Designing a nanobody against a DUF1828 domain-containing protein

This site on a DUF1828 domain-containing protein from the Terrabacteria group poses a problem of mixed chemistry. Its helices set lysine and arginine among hydrophobic side chains, while its loops carry both acids and bases, so a binder must cover the oily parts without burying unpaired charges.

Target sequence: MTIINLMQAYELDKLSKLDFTDGEILHTLQTGDVSVWQEKVPNYEFSETMALYQEGEQIFIDALHGNYSIKYVTLPGIKRLLYIRFQLEEGKDYQLLETGIQHLTCDEEVIAKLQHMLSTNWSLAKQVDGTYSIFVK

Starting nanobody: QVKLEESGGGLVQAGGSLRLSCAASGSTFIDYLVGWFRQAPGKEREFVADIYVSSGSTYYADSVKGRFTIYRDNYKNTVYLQMNSLKPEDTAVYYCNALRKTPSLSYWGQGTQVTVSS

Predicted complex (target, then binder):
């Protein structure tokens, strides 16, 4: 089981939606020129994807097919995920605390995806007021 | 197309200061979450600090709180990292990252070397 970070998981999900074959993806990575992907996702560099590939081709293939676990997630990593993946911003959609997040307001679909993406050191809990908290166990 | 250019790195003695700059061309930073990351040889890239350019809200890694300050100059389309009281353990390549939420975009700069001698 390959262990990846949260931004690697996000980039792999984004890449998987572009309808390239494994062979096409590997070819692009071998050239080091992701411009073909950028035709579909302008101005995105896929640098986390490249870093994962450089760890090993079989490691990358396993991760591309969803055979991975997410490494210990940090609070800055959650903040970045909420921002880029779900368009949620600190101070507007949640409060940032020293040890977590509270008053997170978003659709239940987003919550379901978050529960799947957060590593085991984080708990996501619904509060009495209907908002969510994310905190270290 | 957004391009990021980092500058301001160099060699400094422990206790000294440096200011890193991350300048954007091709788009304004106003809608971005801009952050600094660093990577020392043989280590994973680690978060240093970020700023929501629109609101000015900032966040710092514990290891740099009180020593580093991230701030923006929207007129110059630039985000700065002021690094004070530098320690040898701050030695790393520092990378600027700019995230935009809508559309979802991510850009990395080329990196700038910071070396802190004892």
């Amino acid at each position: 089981m390959t262990i990846i970070n949260l931004m690697q998981a996000y980039e792999l999900d984004k890449l998987s939606k572009l309808d390239f074959t494994d062979g096409e993806i590997l070819h692009t990575l071998q050239t080091g020129d992701v411009s073909v992907w950028q035709e579909k996702v302008p101005n995105y560099e896929f640098s986390e994807t490249m870093a994962l590939y450089q760890e090993g081709e079989q490691i990358f293939i396993d991760a591309l097919h969803g055979n991975y676990s997410i490494k210990y997630v940090t609070l800055p990593g959650i903040k970045r995920l909420l921002y880029i993946r779900f368009q949620l911003e600190e101070g507007k959609d949640y409060q940032l605390l020293e040890t977590g997040i509270q008053h997170l307001t978003c659709d239940e679909e987003v919550i379901a995806k978050l529960q799947h993406m957060l590593s085991t050191n984080w708990s996501l809990a619904k509060q009495v007021d209907g908002t969510y908290s994310i905190f270290v166990k | 197309q957004v391009k990021l250019e980092e500058s301001g790195g160099g060699l400094v003695q422990a206790g000294g200061s440096l200011r890193l700059s991350c300048a954007a061309s091709g788009s304004t930073f106003i809608d971005y979450l801009v952050g600094w990351f660093r990577q020392a040889p043989g280590k994973e890239r680690e978060f240093v600090a970020d700023i929501y350019v629109s609101s000015g809200s900032t966040y710092y890694a514990d290891s740099v709180k009180g020593r580093f300050t991230i701030y923006r100059d929207n007129y110059k389309n630039t985000v700065y990292l002021q690094m004070n009281s530098l320690k040898p353990e701050d030695t790393a390549v520092y990378y600027c990252n700019a995230l935009r939420k809508t559309p979802s975009l991510s850009y990395w700069g080329q990196g700038t070397q910071v070396t802190v001698s004892s």

All structures and effects on binding described here are computed predictions, not measurements. Numbering runs sequentially along each chain, and residues belong to the nanobody unless marked as the target's. Each step modifies the baseline, the best design so far.

Step 1 combines p.Thr102Lys and p.Leu105Gly in CDR3 and is predicted to boost binding. Thr102 only grazes target Gln87, and lysine finds no lasting partner. Leu105 rests on target Asn43, whereas glycine brushes target Tyr44 and Ile84. Elsewhere, Leu33 reaches target Arg80, and Tyr52 trades a hydrogen bond to the backbone of target Glu90 for one to target Tyr94. A more flexible loop may let these residues settle. Both changes enter the baseline.

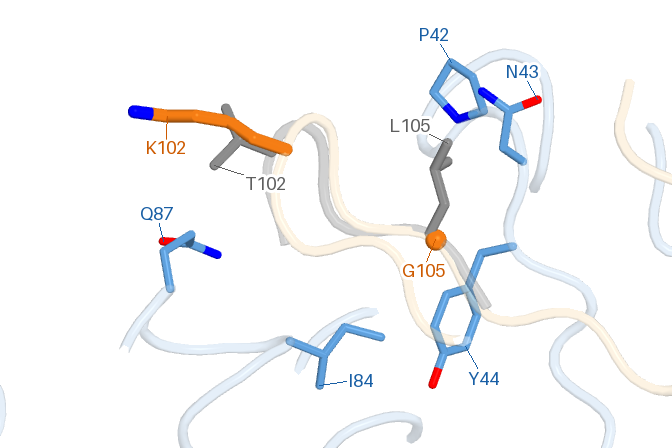
The changes p.Leu105Gly and p.Thr102Lys near target Asn43, Tyr44, Ile84 and Gln87, with old side chains gray, new ones orange and target residues blue. These views use one predicted model apiece and draw its polar contacts as dashes; the text goes by what most predictions agree on, which may be fewer bonds.

In step 2, p.Leu33Arg, p.Tyr52Phe and p.Tyr107Leu are expected to hurt greatly. In the baseline, CDR1's Leu33 lies against target Arg80 and Tyr83, CDR2's Tyr52 bonds to target Tyr94, and CDR3's Tyr107 touches target Glu45. The variant cannot be placed reliably. Arginine would put a positive charge beside target Arg80, and phenylalanine lacks the bonding hydroxyl, so either could contribute.

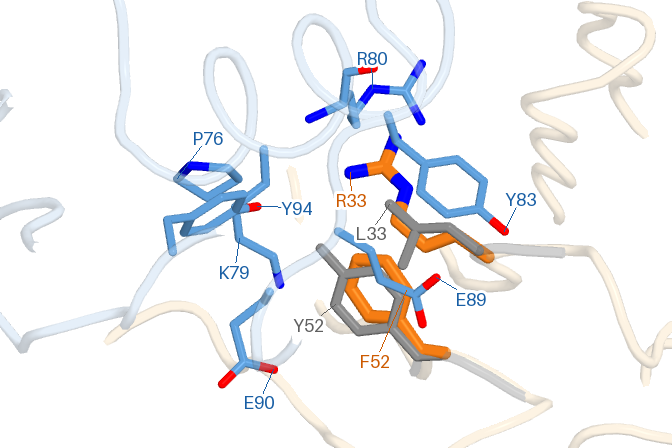
Changes p.Tyr52Phe and p.Leu33Arg with target Arg80, Tyr83 and Tyr94.

With p.Gly105Ala and p.Ser106Asp in step 3, predicted affinity decreases. Both CDR3 positions move from glancing contact to packing, Ala105 against target Asn43 and Asp106 against target Ile84. However, Ser104 leaves that isoleucine, Tyr59 leaves target Leu75, and Tyr52 loses its bond to target Tyr94. These losses seem to outweigh the local gains.

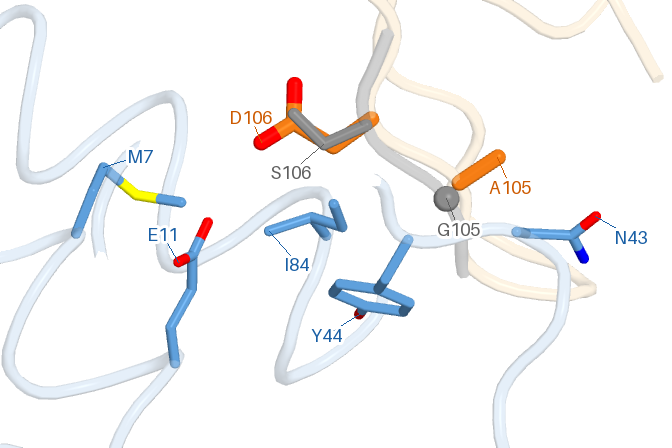
Changes p.Ser106Asp and p.Gly105Ala beside target Asn43, Tyr44 and Ile84.

Step 4, p.Asp31Lys with p.Ser104Thr, is predicted to diminish binding. Position 31 in CDR1 bonds to target Tyr83 through its backbone, a link that survives the charge reversal. Threonine sits against target Ile84 as serine does, and Tyr52 regains its bond to target Glu90. The contacts do not explain the decline.

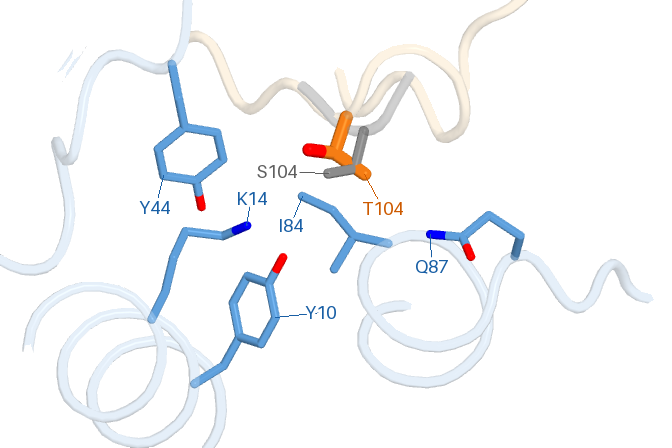
The p.Ser104Thr change with target Tyr44, Ile84 and Gln87.

Step 5 brings p.Tyr52Asn and p.Leu99Pro, and predicted affinity decreases sharply. Tyr52 normally spreads across target Lys79, Tyr83, Glu89 and Glu90, while CDR3's Leu99 covers target Arg80, Tyr83 and Ile84. No dependable complex emerges. Asparagine is probably too small to replace the ring, and proline may distort the loop.

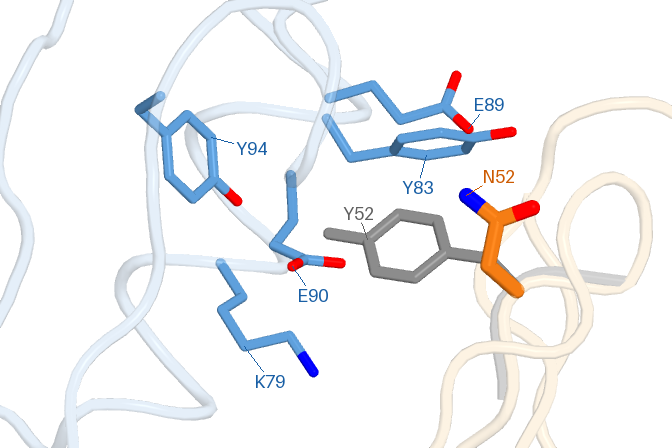
The p.Tyr52Asn change among target Lys79, Tyr83, Glu89 and Glu90.

The changes in step 6, p.Ser54Ile and p.Ser106Gly, are expected to hurt substantially. Position 54 in CDR2 loses its faint contact with target Glu89. Gly106 replaces serine's light contacts with a backbone hydrogen bond to target Tyr44, and Tyr52 bonds to target Glu90, but Tyr59 leaves target Leu75. These modest shifts do not account for so large a drop.

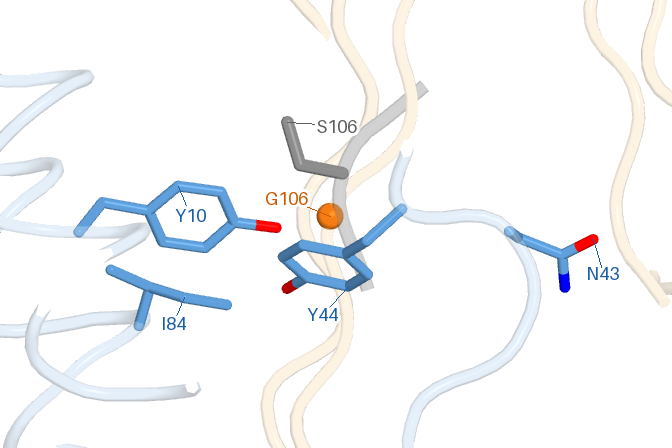
The p.Ser106Gly change near target Asn43, Tyr44 and Ile84.

Step 7 pairs p.Asp31Ser with p.Tyr59Asp and is predicted to diminish binding strongly. Ser31 keeps the backbone bond to target Tyr83. In CDR2, Tyr59 covers target Leu75, Pro76 and Leu96, whereas aspartate only skims target Lys79 and Leu96. Leu33 also loses target Arg80, and Ser104 loses target Ile84. A short, charged side chain likely suits the hydrophobic patch under position 59 poorly.

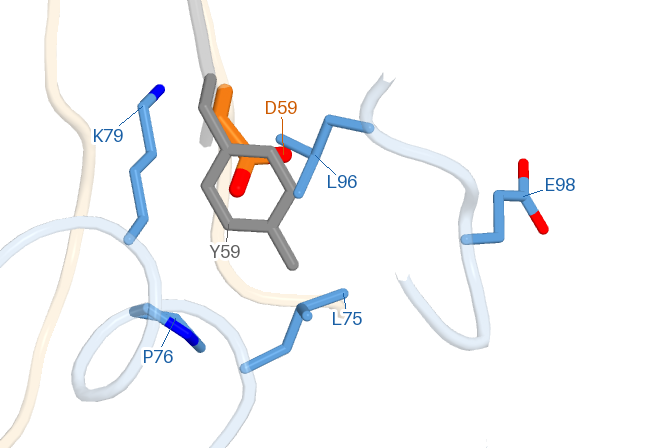
The p.Tyr59Asp change with target Leu75, Pro76, Lys79 and Leu96.

Step 8 brings p.Gly105Asp and p.Ser106Asp, and predicted affinity increases. Two marginal positions now engage: Asp105 forms a salt bridge with target Lys14, while Asp106 bonds to that lysine through its backbone and both packs against and bonds to target Tyr44, despite the nearby target Asp13. The nanobody shifts, bringing Phe47 and Asp50 onto target Arg80 but giving up hydrogen bonds to target Gln87, Glu90 and Tyr94. This variant differs from that of step 3 only by aspartate in place of alanine at 105, which suggests that the charge pair matters. Both changes are kept.

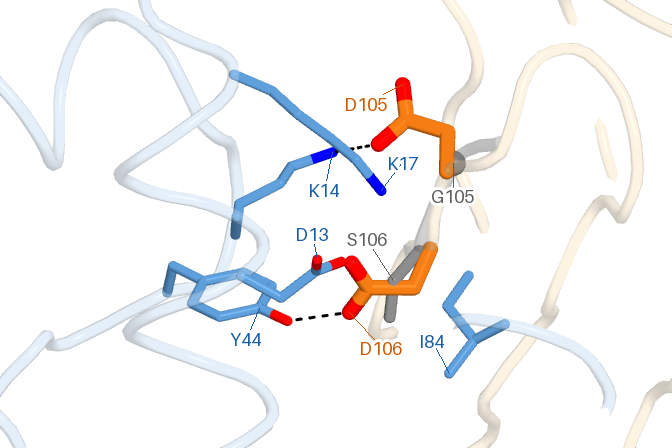
Changes p.Ser106Asp and p.Gly105Asp with target Asp13, Lys14 and Tyr44.

In step 9, p.Ser54Asp, p.Ser57Ile and p.Lys102Arg are expected to help. The two CDR2 serines hardly reach the target. Asp54 now pairs with target Lys92, though close to the like charge of target Glu89, and Ile57 leans on target Glu90. Arg102 meets target Gln87, where lysine has no steady contact, and Tyr52 recovers its bond to target Tyr94. Broader coverage of this target loop may explain the gain, but no single change can be credited. All three join the baseline.

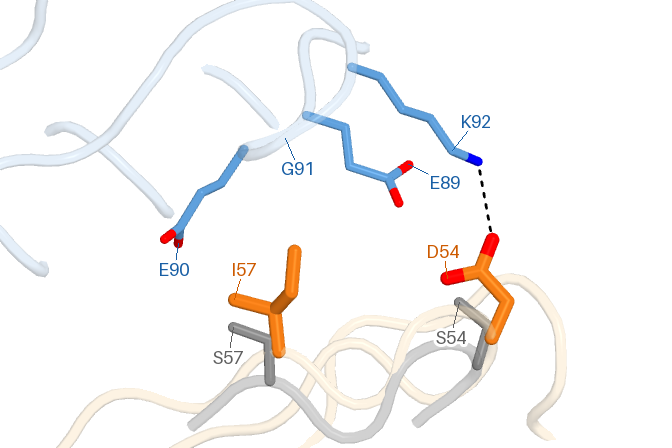
Changes p.Ser54Asp and p.Ser57Ile beside target Glu89, Glu90 and Lys92.

Step 10 tries p.Leu33Val, p.Tyr52Phe and p.Lys101Asp, which are predicted to diminish binding severely. The complex becomes uncertain, so only the old contacts offer clues. Valine has less reach toward target Arg80 and Tyr83, and phenylalanine cannot make tyrosine's hydrogen bonds. In CDR3, aspartate would turn Lys101's salt bridge with target Glu89 into a repulsion.

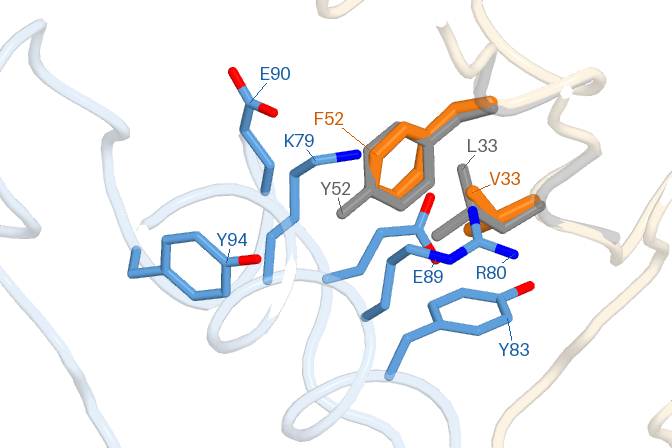
Changes p.Tyr52Phe and p.Leu33Val near target Arg80, Tyr83 and Tyr94.

With p.Ile57Arg and p.Asp105Leu in step 11, predicted affinity decreases steeply. Arg57 still touches target Glu90 and adds target Gly91, but Leu105 exchanges the salt bridge to target Lys14 for packing against target Asn43. Phe47 and Asp50 both lose target Arg80. This undoes several gains of step 8, suggesting that Asp105 helps set the nanobody's orientation.

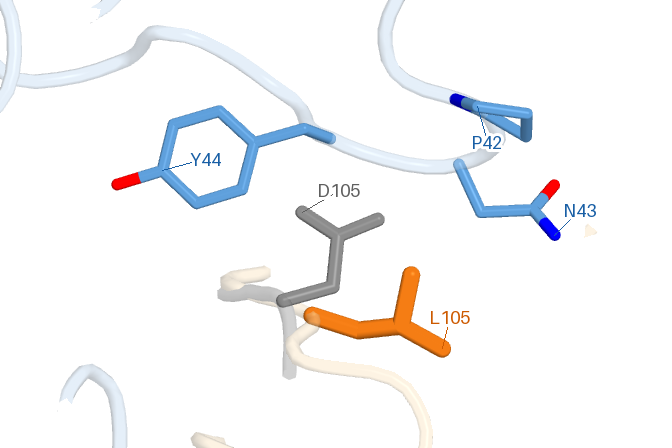
The p.Asp105Leu change with target Pro42, Asn43 and Tyr44.

Step 12, p.Leu33Val with p.Arg102Lys, is expected to hurt badly. Leu33 lies on target Arg80 and Tyr83, and Arg102 on target Gln87, but their replacements yield no trustworthy arrangement. Since earlier baselines tolerate Lys102, the shorter, branched valine is the likelier cause, although it is never tested alone.

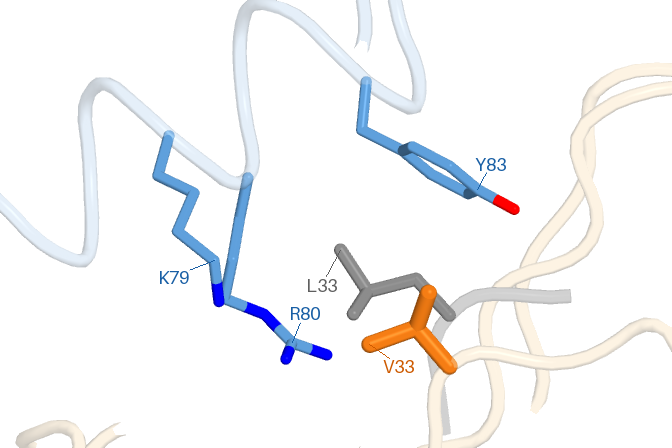
The p.Leu33Val change beside target Lys79, Arg80 and Tyr83.

Step 13 introduces p.Lys101Thr and p.Asp105Gly, and predicted affinity decreases greatly. Neither new residue can keep the old salt bridges, to target Glu89 and Lys14 respectively, and threonine lacks the long chain that lysine lays along target Tyr83 and Gln87. The binding mode is unresolved, perhaps because CDR3 loses both charged anchors.

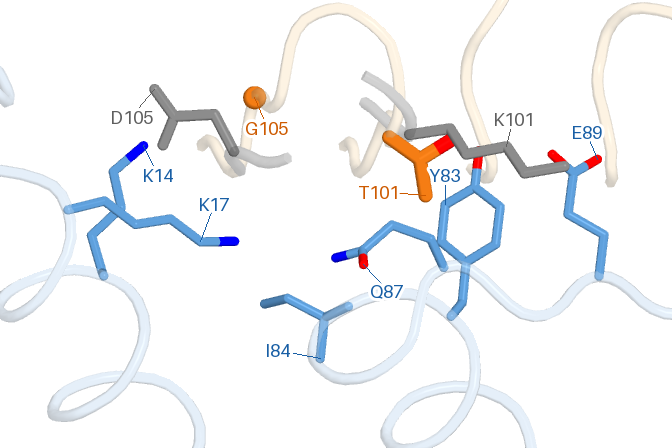
Changes p.Lys101Thr and p.Asp105Gly with target Lys14, Tyr83, Gln87 and Glu89.

In step 14, p.Asp54Ser, p.Ile57Thr and p.Ser104Leu are predicted to diminish binding sharply. The changes remove the charge partner of target Lys92, shrink the side chain on target Glu90, and add bulk where Ser104 meets target Lys17 and Ile84. No reliable structure results. Earlier baselines manage with serines at 54 and 57, so crowding at 104 is a plausible cause.

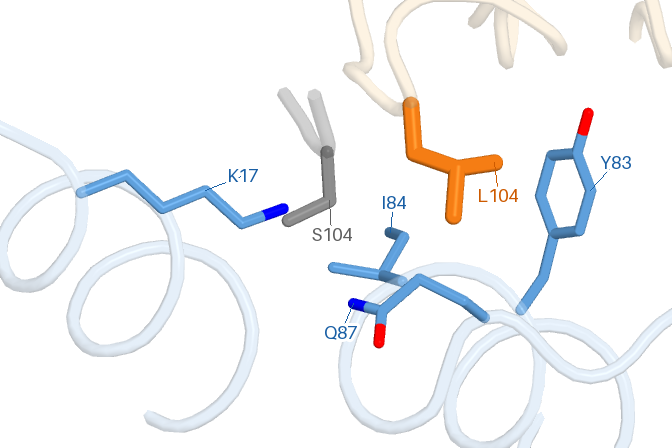
The p.Ser104Leu change near target Lys17, Ile84 and Gln87.

Step 15 combines p.Tyr52Leu and p.Lys101Trp and is expected to hurt severely. Both original residues press against target Tyr83 while making polar links, Tyr52 to target Glu90 and Tyr94, and Lys101 to target Glu89. The variant's placement is uncertain, and hydrophobic bulk apparently cannot fill these double roles.

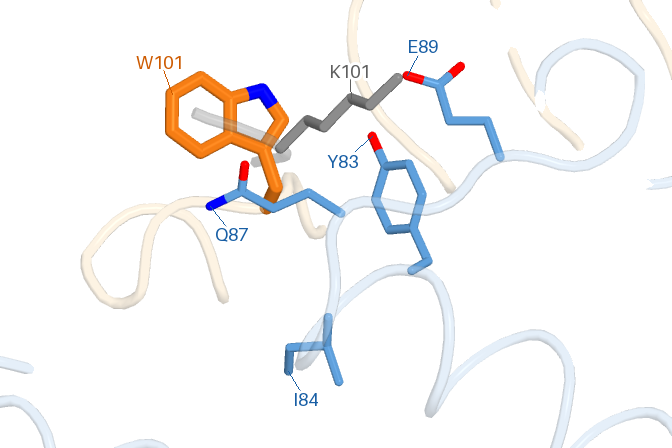
The p.Lys101Trp change with target Tyr83, Gln87 and Glu89.

The best design comes from step 9 and is predicted to bind far better than the start. Relative to the start, it carries p.Ser54Asp, p.Ser57Ile, p.Thr102Arg, p.Leu105Asp and p.Ser106Asp.

Final nanobody: QVKLEESGGGLVQAGGSLRLSCAASGSTFIDYLVGWFRQAPGKEREFVADIYVDSGITYYADSVKGRFTIYRDNYKNTVYLQMNSLKPEDTAVYYCNALRKRPSDDYWGQGTQVTVSS

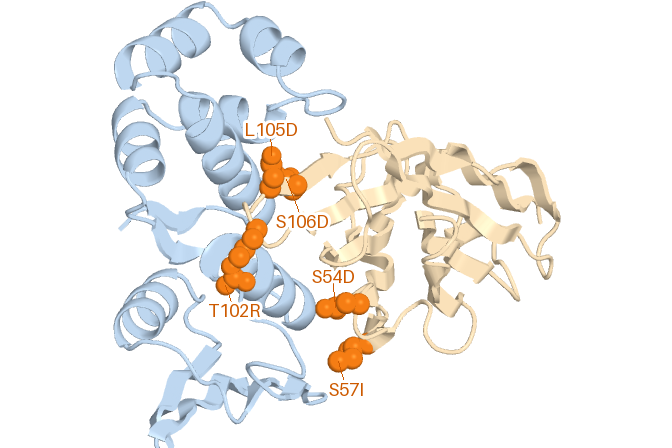
The whole final complex, with the target pale blue, the nanobody pale orange and side chains that differ from the start as orange spheres.

The predictions favor a core of Leu33 and Leu99 over target Arg80 and Tyr83, flanked by Tyr52, which supplies both a ring and a hydroxyl, and Tyr59 on target Pro76 and Leu96. Around it they favor matched charges: Asp50 with target Lys79 and Arg80, Asp54 with target Lys92, Lys101 with target Glu89, and Asp105 with target Lys14. Ile57 and Arg102 add packing at the edge, while Asp106 is favored in the company of Asp105. Although the changes come in groups, which blurs individual effects, the predictions argue against shortening or charging the core, replacing either tyrosine, enlarging Ser104 or breaking the CDR3 salt bridges.